Substitutions in a minibinder against a CENP-V/GFA domain protein

A tyrosine, with its aromatic ring and hydrogen-bonding hydroxyl, sat beside an arginine in one loop of the target, a CENP-V/GFA domain-containing protein from Agaricales. The binder was a helical miniprotein of 93 residues. All structures and binding outcomes below were computed, and no affinity was measured.

Target sequence: MPADSSTTSNTTTTTTTASTPDQKLRTGSCLCGGVRYEVRGEPITTRVCHCANCKKATGAAFMTNGFFKEGQIRTIQGADLLKSFPDLNTESGTPLNRFFCSVCGSNVFLRSDPSGTRYDDIHIIALGTLDAPVEWSE

Starting binder: SLKEEAKIFFNDLDELIYYPESEIIAKLDKIIEKFPLPNLIVMMDILEEYLSELKEEIKESAPDSPLAEYYKALYEMFEKILKHIKEVYKRKQ

Structure prediction before any mutation:
Amino acid sequence: MPADSSTTSNTTTTTTTASTPDQKLRTGSCLCGGVRYEVRGEPITTRVCHCANCKKATGAAFMTNGFFKEGQIRTIQGADLLKSFPDLNTESGTPLNRFFCSVCGSNVFLRSDPSGTRYDDIHIIALGTLDAPVEWSE
Amino acid sequence: SLKEEAKIFFNDLDELIYYPESEIIAKLDKIIEKFPLPNLIVMMDILEEYLSELKEEIKESAPDSPLAEYYKALYEMFEKILKHIKEVYKRKQ
Repeated sequence: MPADSSTTSNTTTTTTTASTPDQKLRTGSCLCGGVRYEVRGEPITTRVCHCANCKKATGAAFMTNGFFKEGQIRTIQGADLLKSFPDLNTESGTPLNRFFCSVCGSNVFLRSDPSGTRYDDIHIIALGTLDAPVEWSE
Repeated sequence: SLKEEAKIFFNDLDELIYYPESEIIAKLDKIIEKFPLPNLIVMMDILEEYLSELKEEIKESAPDSPLAEYYKALYEMFEKILKHIKEVYKRKQ
């Protein structure tokens, strides 16, 4: 299946990549493979989060987060399997919605509710869900 | 107007964030290399406004949360861009 994860898609010289030829295509999935997504280009930034809620959400000592614009990410399979948990942080006033696969529990995306700012179109990918090894350092 | 032109230009700033941080300054230079000094002043003013907004978002976010870290990262990036534009402005004087 590697051809499906490639922007060159070499079967159909496909024209969808012509407008942004230098943007790298990456794919990701949940543990069971039911949720699959593509992300194009580089993240705005990457961060390691040690907060208690990220630890509880993942069961790990930290969570690695990639920050992307909404338009960089496309869910190609299993959007209906994603459920969200509104992580209500009373001090911030804005919930952080944690999206996970309802079949296997993998945390895939995080997004705050829209607040009417220029930053509302940002989605966070849990970088451990990328199919290839994570390339970015902390 | 100069302010309108600078804002239109910064509406395309989002395209720059597709690129590695190391490439952003070089691409920014291609964008602003022909800008008159008044346009650079307006761009710096707009960036100061963005930084002020981000400072408020950081203040209102839960400490050390993913959102707080995201706003801090944006703040750092815009701060670097502003510093660079200030250097270009100084050289053109």

The starting binder had no reliable modelled position on the target. It served as the first current lead, the best design so far, from which each variant was made.

Round 1. The binder bearing Y70V, in helix 4, was predicted to stick to the target less well than the current lead. Valine exchanged a large aromatic side chain for a short, branched one. Neither design docked convincingly, so no contact could account for the decline.

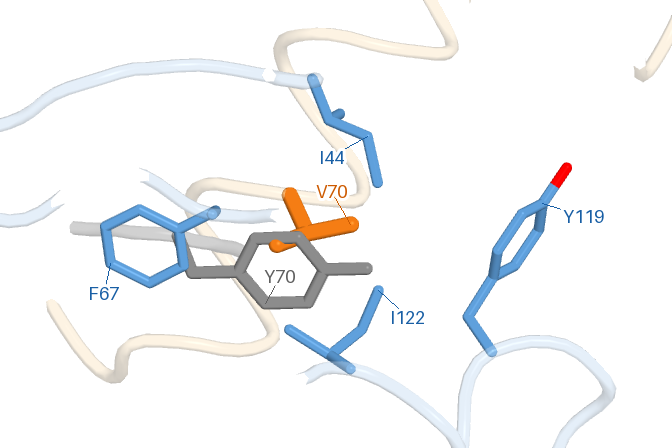
Y70V with target I44, F67, Y119 and I122, showing the old side chain in gray, the new one in orange and the target's residues in blue. The close-ups each come from a single predicted structure, whose polar contacts are dashed; the discussion ignores those that don't recur across predictions.

Round 2. After Y50T and L54T in helix 3 and E69L in helix 4, the binder was predicted to hold the target more loosely than the current lead did. Two bulky side chains became small and polar, while an acid became hydrophobic. The placement remained uncertain, and the three effects could not be separated.

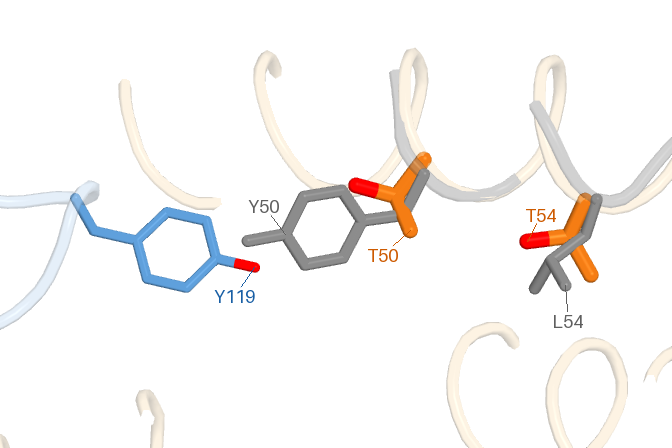
Y50T and L54T with target Y119, the old binder laid onto the new pose.

Round 3. Against the current lead, Y50E, D64Y and E69D were predicted to yield a poorer binder. They put an acid on helix 3, placed a ring in the following loop and shortened an acid on helix 4. Again there was no dependable interface to interpret.

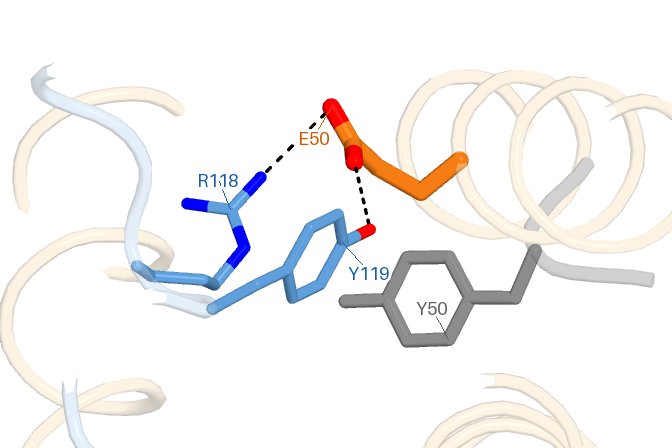
Y50E with target R118 and Y119.

Round 4. Relative to the current lead, E53D, L54K and E69K weakened the predicted interaction. Helix 3 had an acid shortened and a leucine made basic, and the charge at binder position 69 was reversed. The binder still found no settled position, leaving the cause unknown.

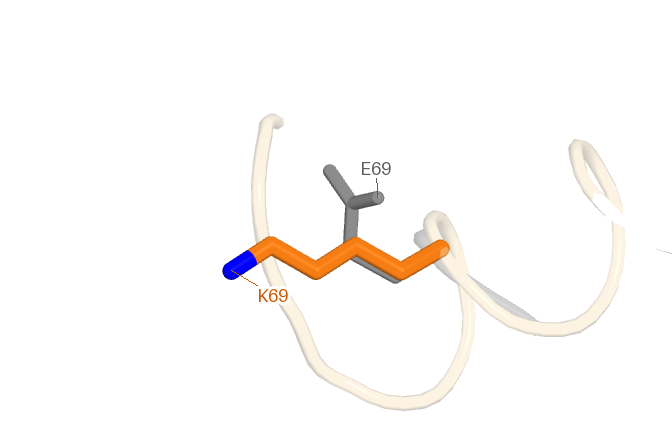
E69K, with the old binder laid onto the new pose and no target residue close enough to draw.

Round 5. The binder bearing K30Q, Y50N and E69I was predicted to stick far better than the current lead, and replaced it. A defined interface now appeared. Binder I69 rested against target R47 and F67, where a hydrophobic side chain could plausibly cover the ring and the aliphatic stem of the arginine. N50 only grazed target R118 and Y119, and Q30, in helix 2, made no lasting contact. No substitution could be credited alone, and the similar leucine at position 69 had not sufficed in round 2, alongside different changes.

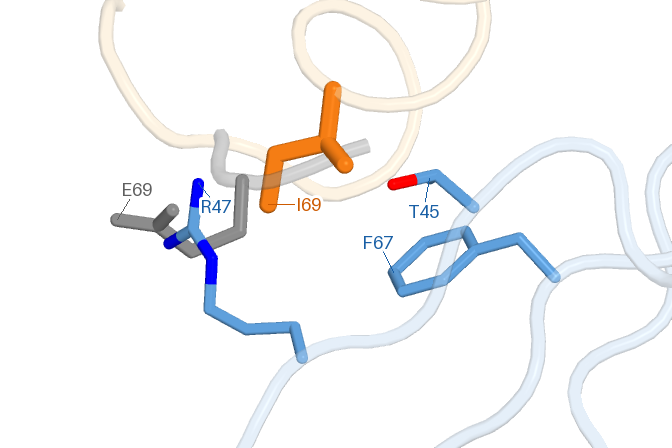
E69I with target T45, R47 and F67.

Round 6. After P66H, A73G and M77K, all in helix 4, the binder's predicted hold was looser than that of the current lead. Proline had lain against target T94 and L96; histidine also reached F67 and I124 and hydrogen-bonded to S112. Glycine gave up most of alanine's packing on target I44 and T45, while lysine met I44 more fully than methionine had. The salt bridge to target K69 passed from binder D14 to E15, and binder Y19 gained hydrogen bonds to target T20 and D22. Glycine's low helix propensity or a charge beside I44 may have outweighed these additions.

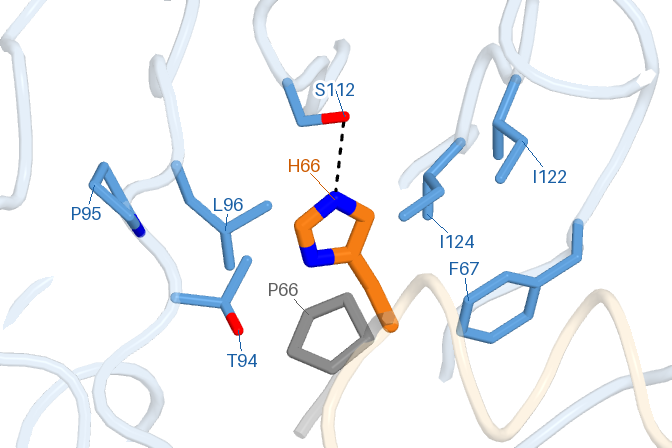
P66H with target F67, T94, L96, S112 and I124.

Round 7. Against the current lead, Y18L in helix 1 was predicted to give a better binder, and it was carried forward. Leucine kept the backbone hydrogen bond to target E42 and the contact with Q72, but relinquished tyrosine's contacts with I44 and K69. Binder D14 now lay against target K69 and formed a salt bridge with R118, and binder E15 hydrogen-bonded to target Q23, although binder Y71 lost its bond to target T117. The smaller side chain may have let helix 1 seat its acids more favorably.

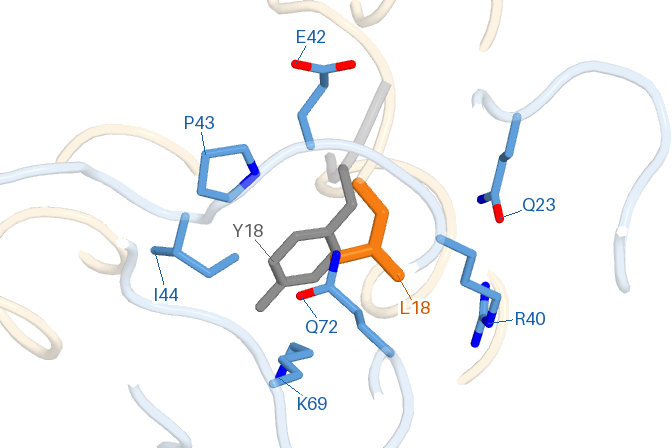
Y18L with target E42, I44, K69 and Q72.

Round 8. Relative to the current lead, P66H alone made the predicted interaction weaker. Histidine retained proline's contact with target L96 and added F67 and I124. However, binder L67 moved from target S112 to I122, and the hydrogen bonds from binder Y70 and Y71 to target D121 and S115 disappeared. As in round 6, histidine touched more of the target without benefit, perhaps because the compact, rigid proline positioned the start of helix 4 better.

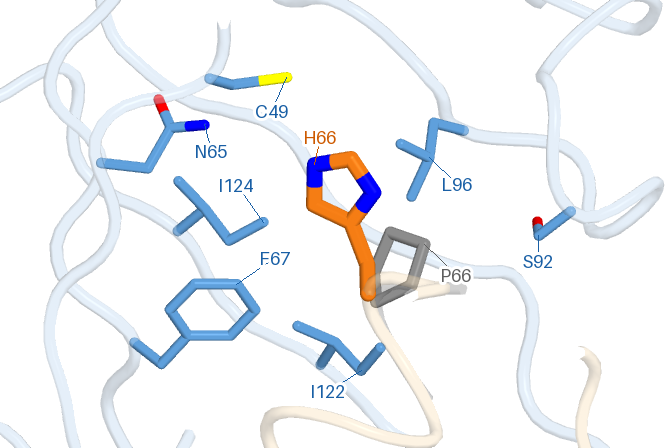
P66H with target F67, L96 and I124.

Round 9. The binder bearing F78Y, in helix 4, was predicted to stick about as well as the current lead, which was retained. Phenylalanine had packed against target Y119, whereas tyrosine only brushed it and R118, and binder D14 lost its packing against target K69. The added hydroxyl seemed tolerated but found no hydrogen-bonding partner on the target.

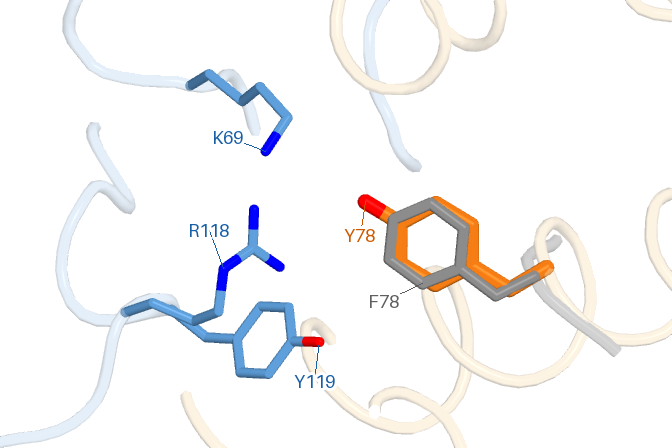
F78Y with target K69, R118 and Y119.

Round 10. After K27V, N39Q and A73G, the binder was predicted to hold on far more loosely than the current lead did. It no longer docked reliably. Valine could not replace the salt bridge from binder K27 to target D22, and glycine lacked the methyl group that had met target I44 and T45. N39, in helix 3, had made no persistent contact. Either of the two losses could have mattered, but neither was tested alone.

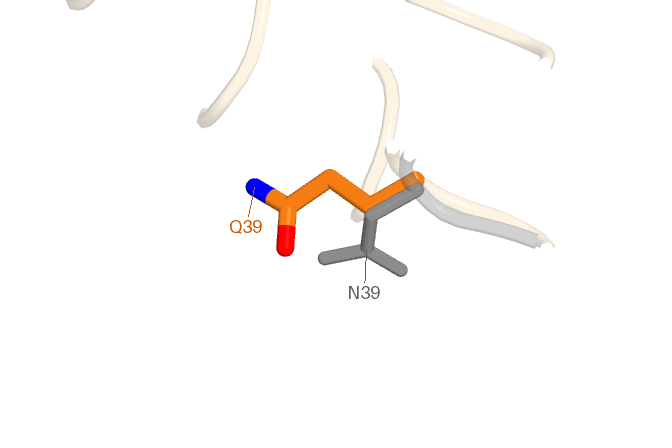
N39Q, with the variant laid onto the earlier design's pose and no target residue close enough to draw.

Round 11. Against the current lead, L54V was predicted to leave a far poorer binder. Leucine had reached from helix 3 to target Y119, but the shorter valine made no stable contact. Binder L67 and Y71 picked up contacts with target Y119 and R118, respectively, while binder F10 and D14 lost theirs with R118. This single change suggested that leucine's reach, and perhaps its greater helix propensity, supported the fit around the whole loop.

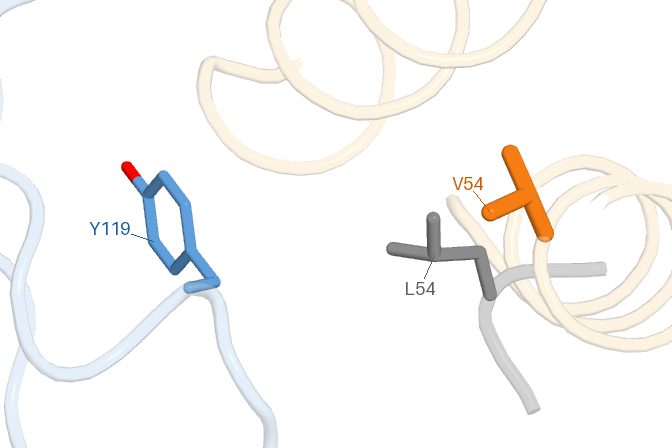
L54V with target Y119.

Round 12. Relative to the current lead, Y70M weakened the predicted interaction. Tyrosine had packed among target I44, F67 and I122 and hydrogen-bonded to D121. Methionine kept the isoleucine contacts but lost F67 and the bond, and binder Y71 switched its hydrogen bond from target S115 to T117. Hydrophobicity alone thus seemed insufficient at a site suited to a ring with a polar tip, in keeping with the valine of round 1.

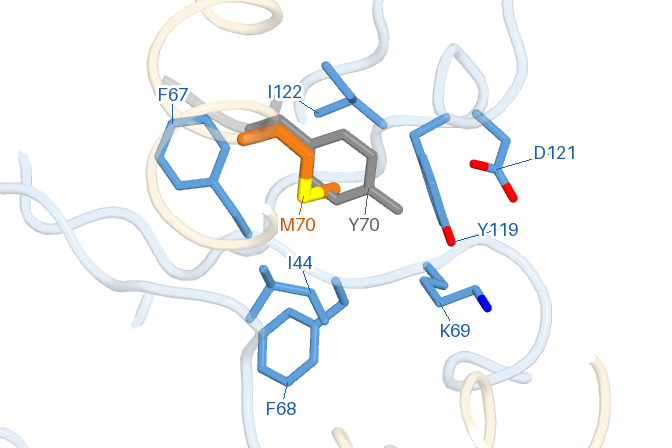
Y70M with target I44, F67, D121 and I122.

Round 13. The binder bearing L67Y, in helix 4, was predicted to stick about as well as the current lead and was not carried forward. Leucine had touched target S112; tyrosine extended to S115, D120 and I122 and hydrogen-bonded to the backbone of D113 and S115. Binder D14, however, lost its salt bridges to target K69 and R118, which may have cancelled the gain.

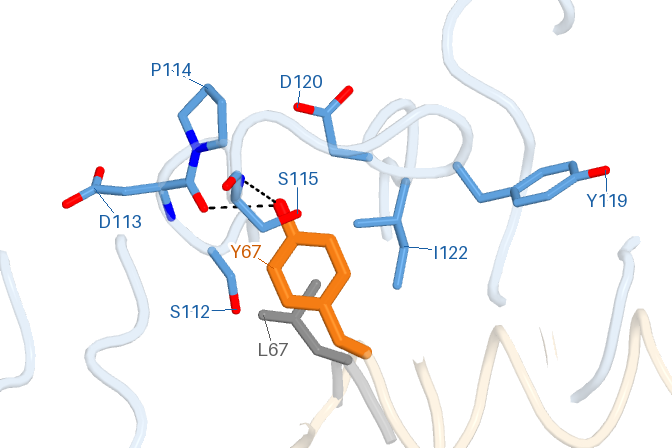
L67Y with target S112, D113, S115, D120 and I122.

Round 14. After F10L, L18W and L54P, the predicted hold was far looser than that of the current lead. Leucine lost the contact that binder F10 had made from helix 1 with target R118. Tryptophan kept the contacts with target E42 and Q72 and reached I44 and K69, as the original tyrosine had, while binder E15 lost its links to target Q23 and R40. Proline scarcely met target Y119 and probably distorted helix 3. The result agreed with rounds 7 and 11 without isolating a cause.

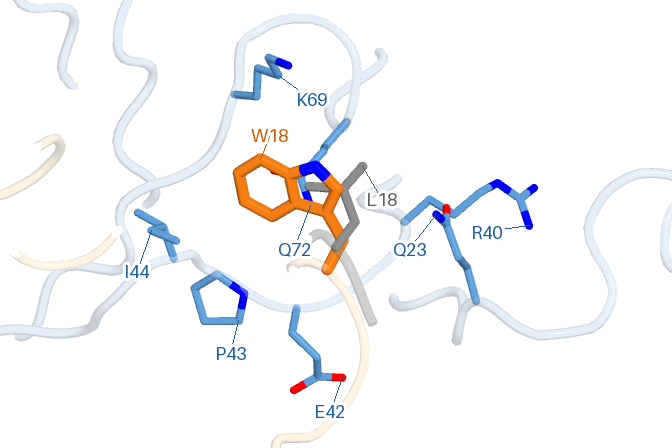
L18W with target Q23, R40, E42, I44, K69 and Q72.

Round 15. Against the current lead, N50D was predicted to leave binding essentially unchanged, and asparagine was kept. Aspartate turned a glancing contact with target Y119 into a hydrogen bond, but binder L67 lost target S112 and binder Y71 lost its bond to target S115. The exchange appeared roughly even.

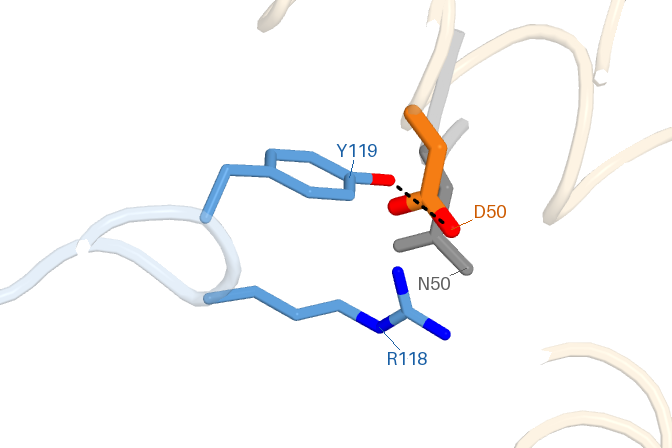
N50D with target R118 and Y119.

Round 16. Relative to the current lead, K27V, A62H and P66H made the predicted interaction far weaker. No credible docking remained. Binder K27 had paired with target D22, the loop residue A62 had skimmed target S92 and T94, and P66 had rested on target L96. P66H had already been unfavorable alone, and K27V had also accompanied the loss of docking in round 10, but their shares here were unresolved.

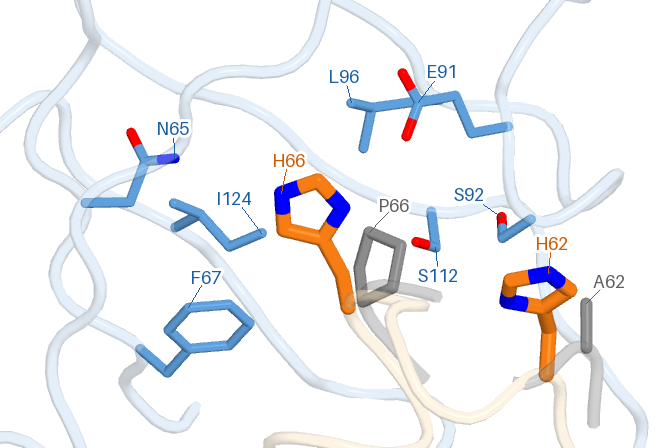
P66H and A62H with target F67, S92, L96 and S112.

Round 17. The binder bearing D14E, I69V and Y70S was predicted to stick far less well than the current lead. The longer glutamate lost aspartate's salt bridges to target K69 and R118, only grazing K69. Valine preserved the contacts with target R47 and F67. Serine kept target I122 but lost I44, F67 and the bond to D121, and binder I17 also left target I44. The changes at positions 14 and 70 were therefore the likelier causes.

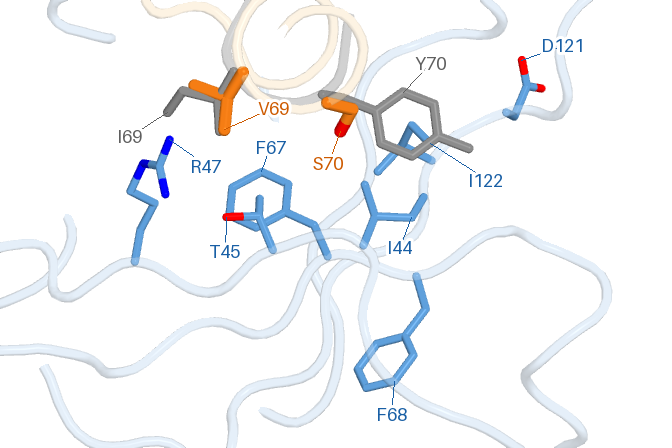
Y70S and I69V with target I44, R47, F67, D121 and I122.

The best design overall was that of round 7, carrying Y18L, K30Q, Y50N and E69I. It had a confidently modelled interface and was predicted to bind far better than the starting design.

Final binder: SLKEEAKIFFNDLDELILYPESEIIAKLDQIIEKFPLPNLIVMMDILEENLSELKEEIKESAPDSPLAIYYKALYEMFEKILKHIKEVYKRKQ

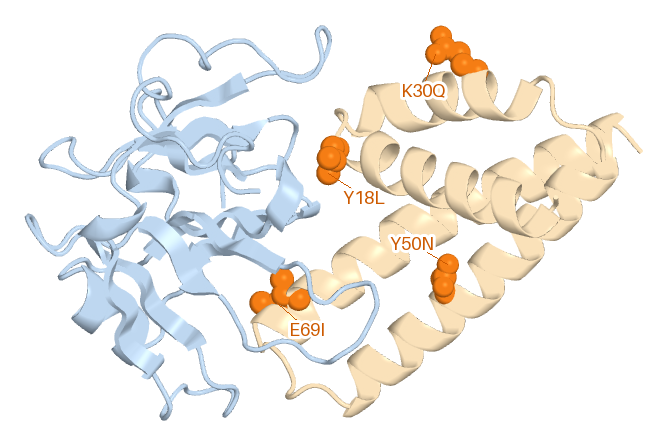
The final complex, with the target in pale blue, the binder in pale orange and the side chains that differ from the start as orange spheres.

The predictions favored a binder that covered the target's hydrophobic strand residues and the Y119 loop together. Single substitutions gave the clearest guidance: leucine at binder position 54 to reach target Y119, tyrosine at 70 to span target I44, F67, I122 and D121, proline at 66 against target L96, and leucine in preference to tyrosine at 18. Grouped changes gave weaker support to an aliphatic side chain at 69 and alanine at 73. Around this core, the favored model paired binder D14 with target K69 and R118, E15 with target R40, and K27 with target D22, while binder positions 50, 67 and 78 tolerated the alternatives tried on the final design. The predictions argued against shortening L54, removing the ring of Y70, or adding bulk at 18 and 66, since new local contacts did not help when interactions elsewhere were lost.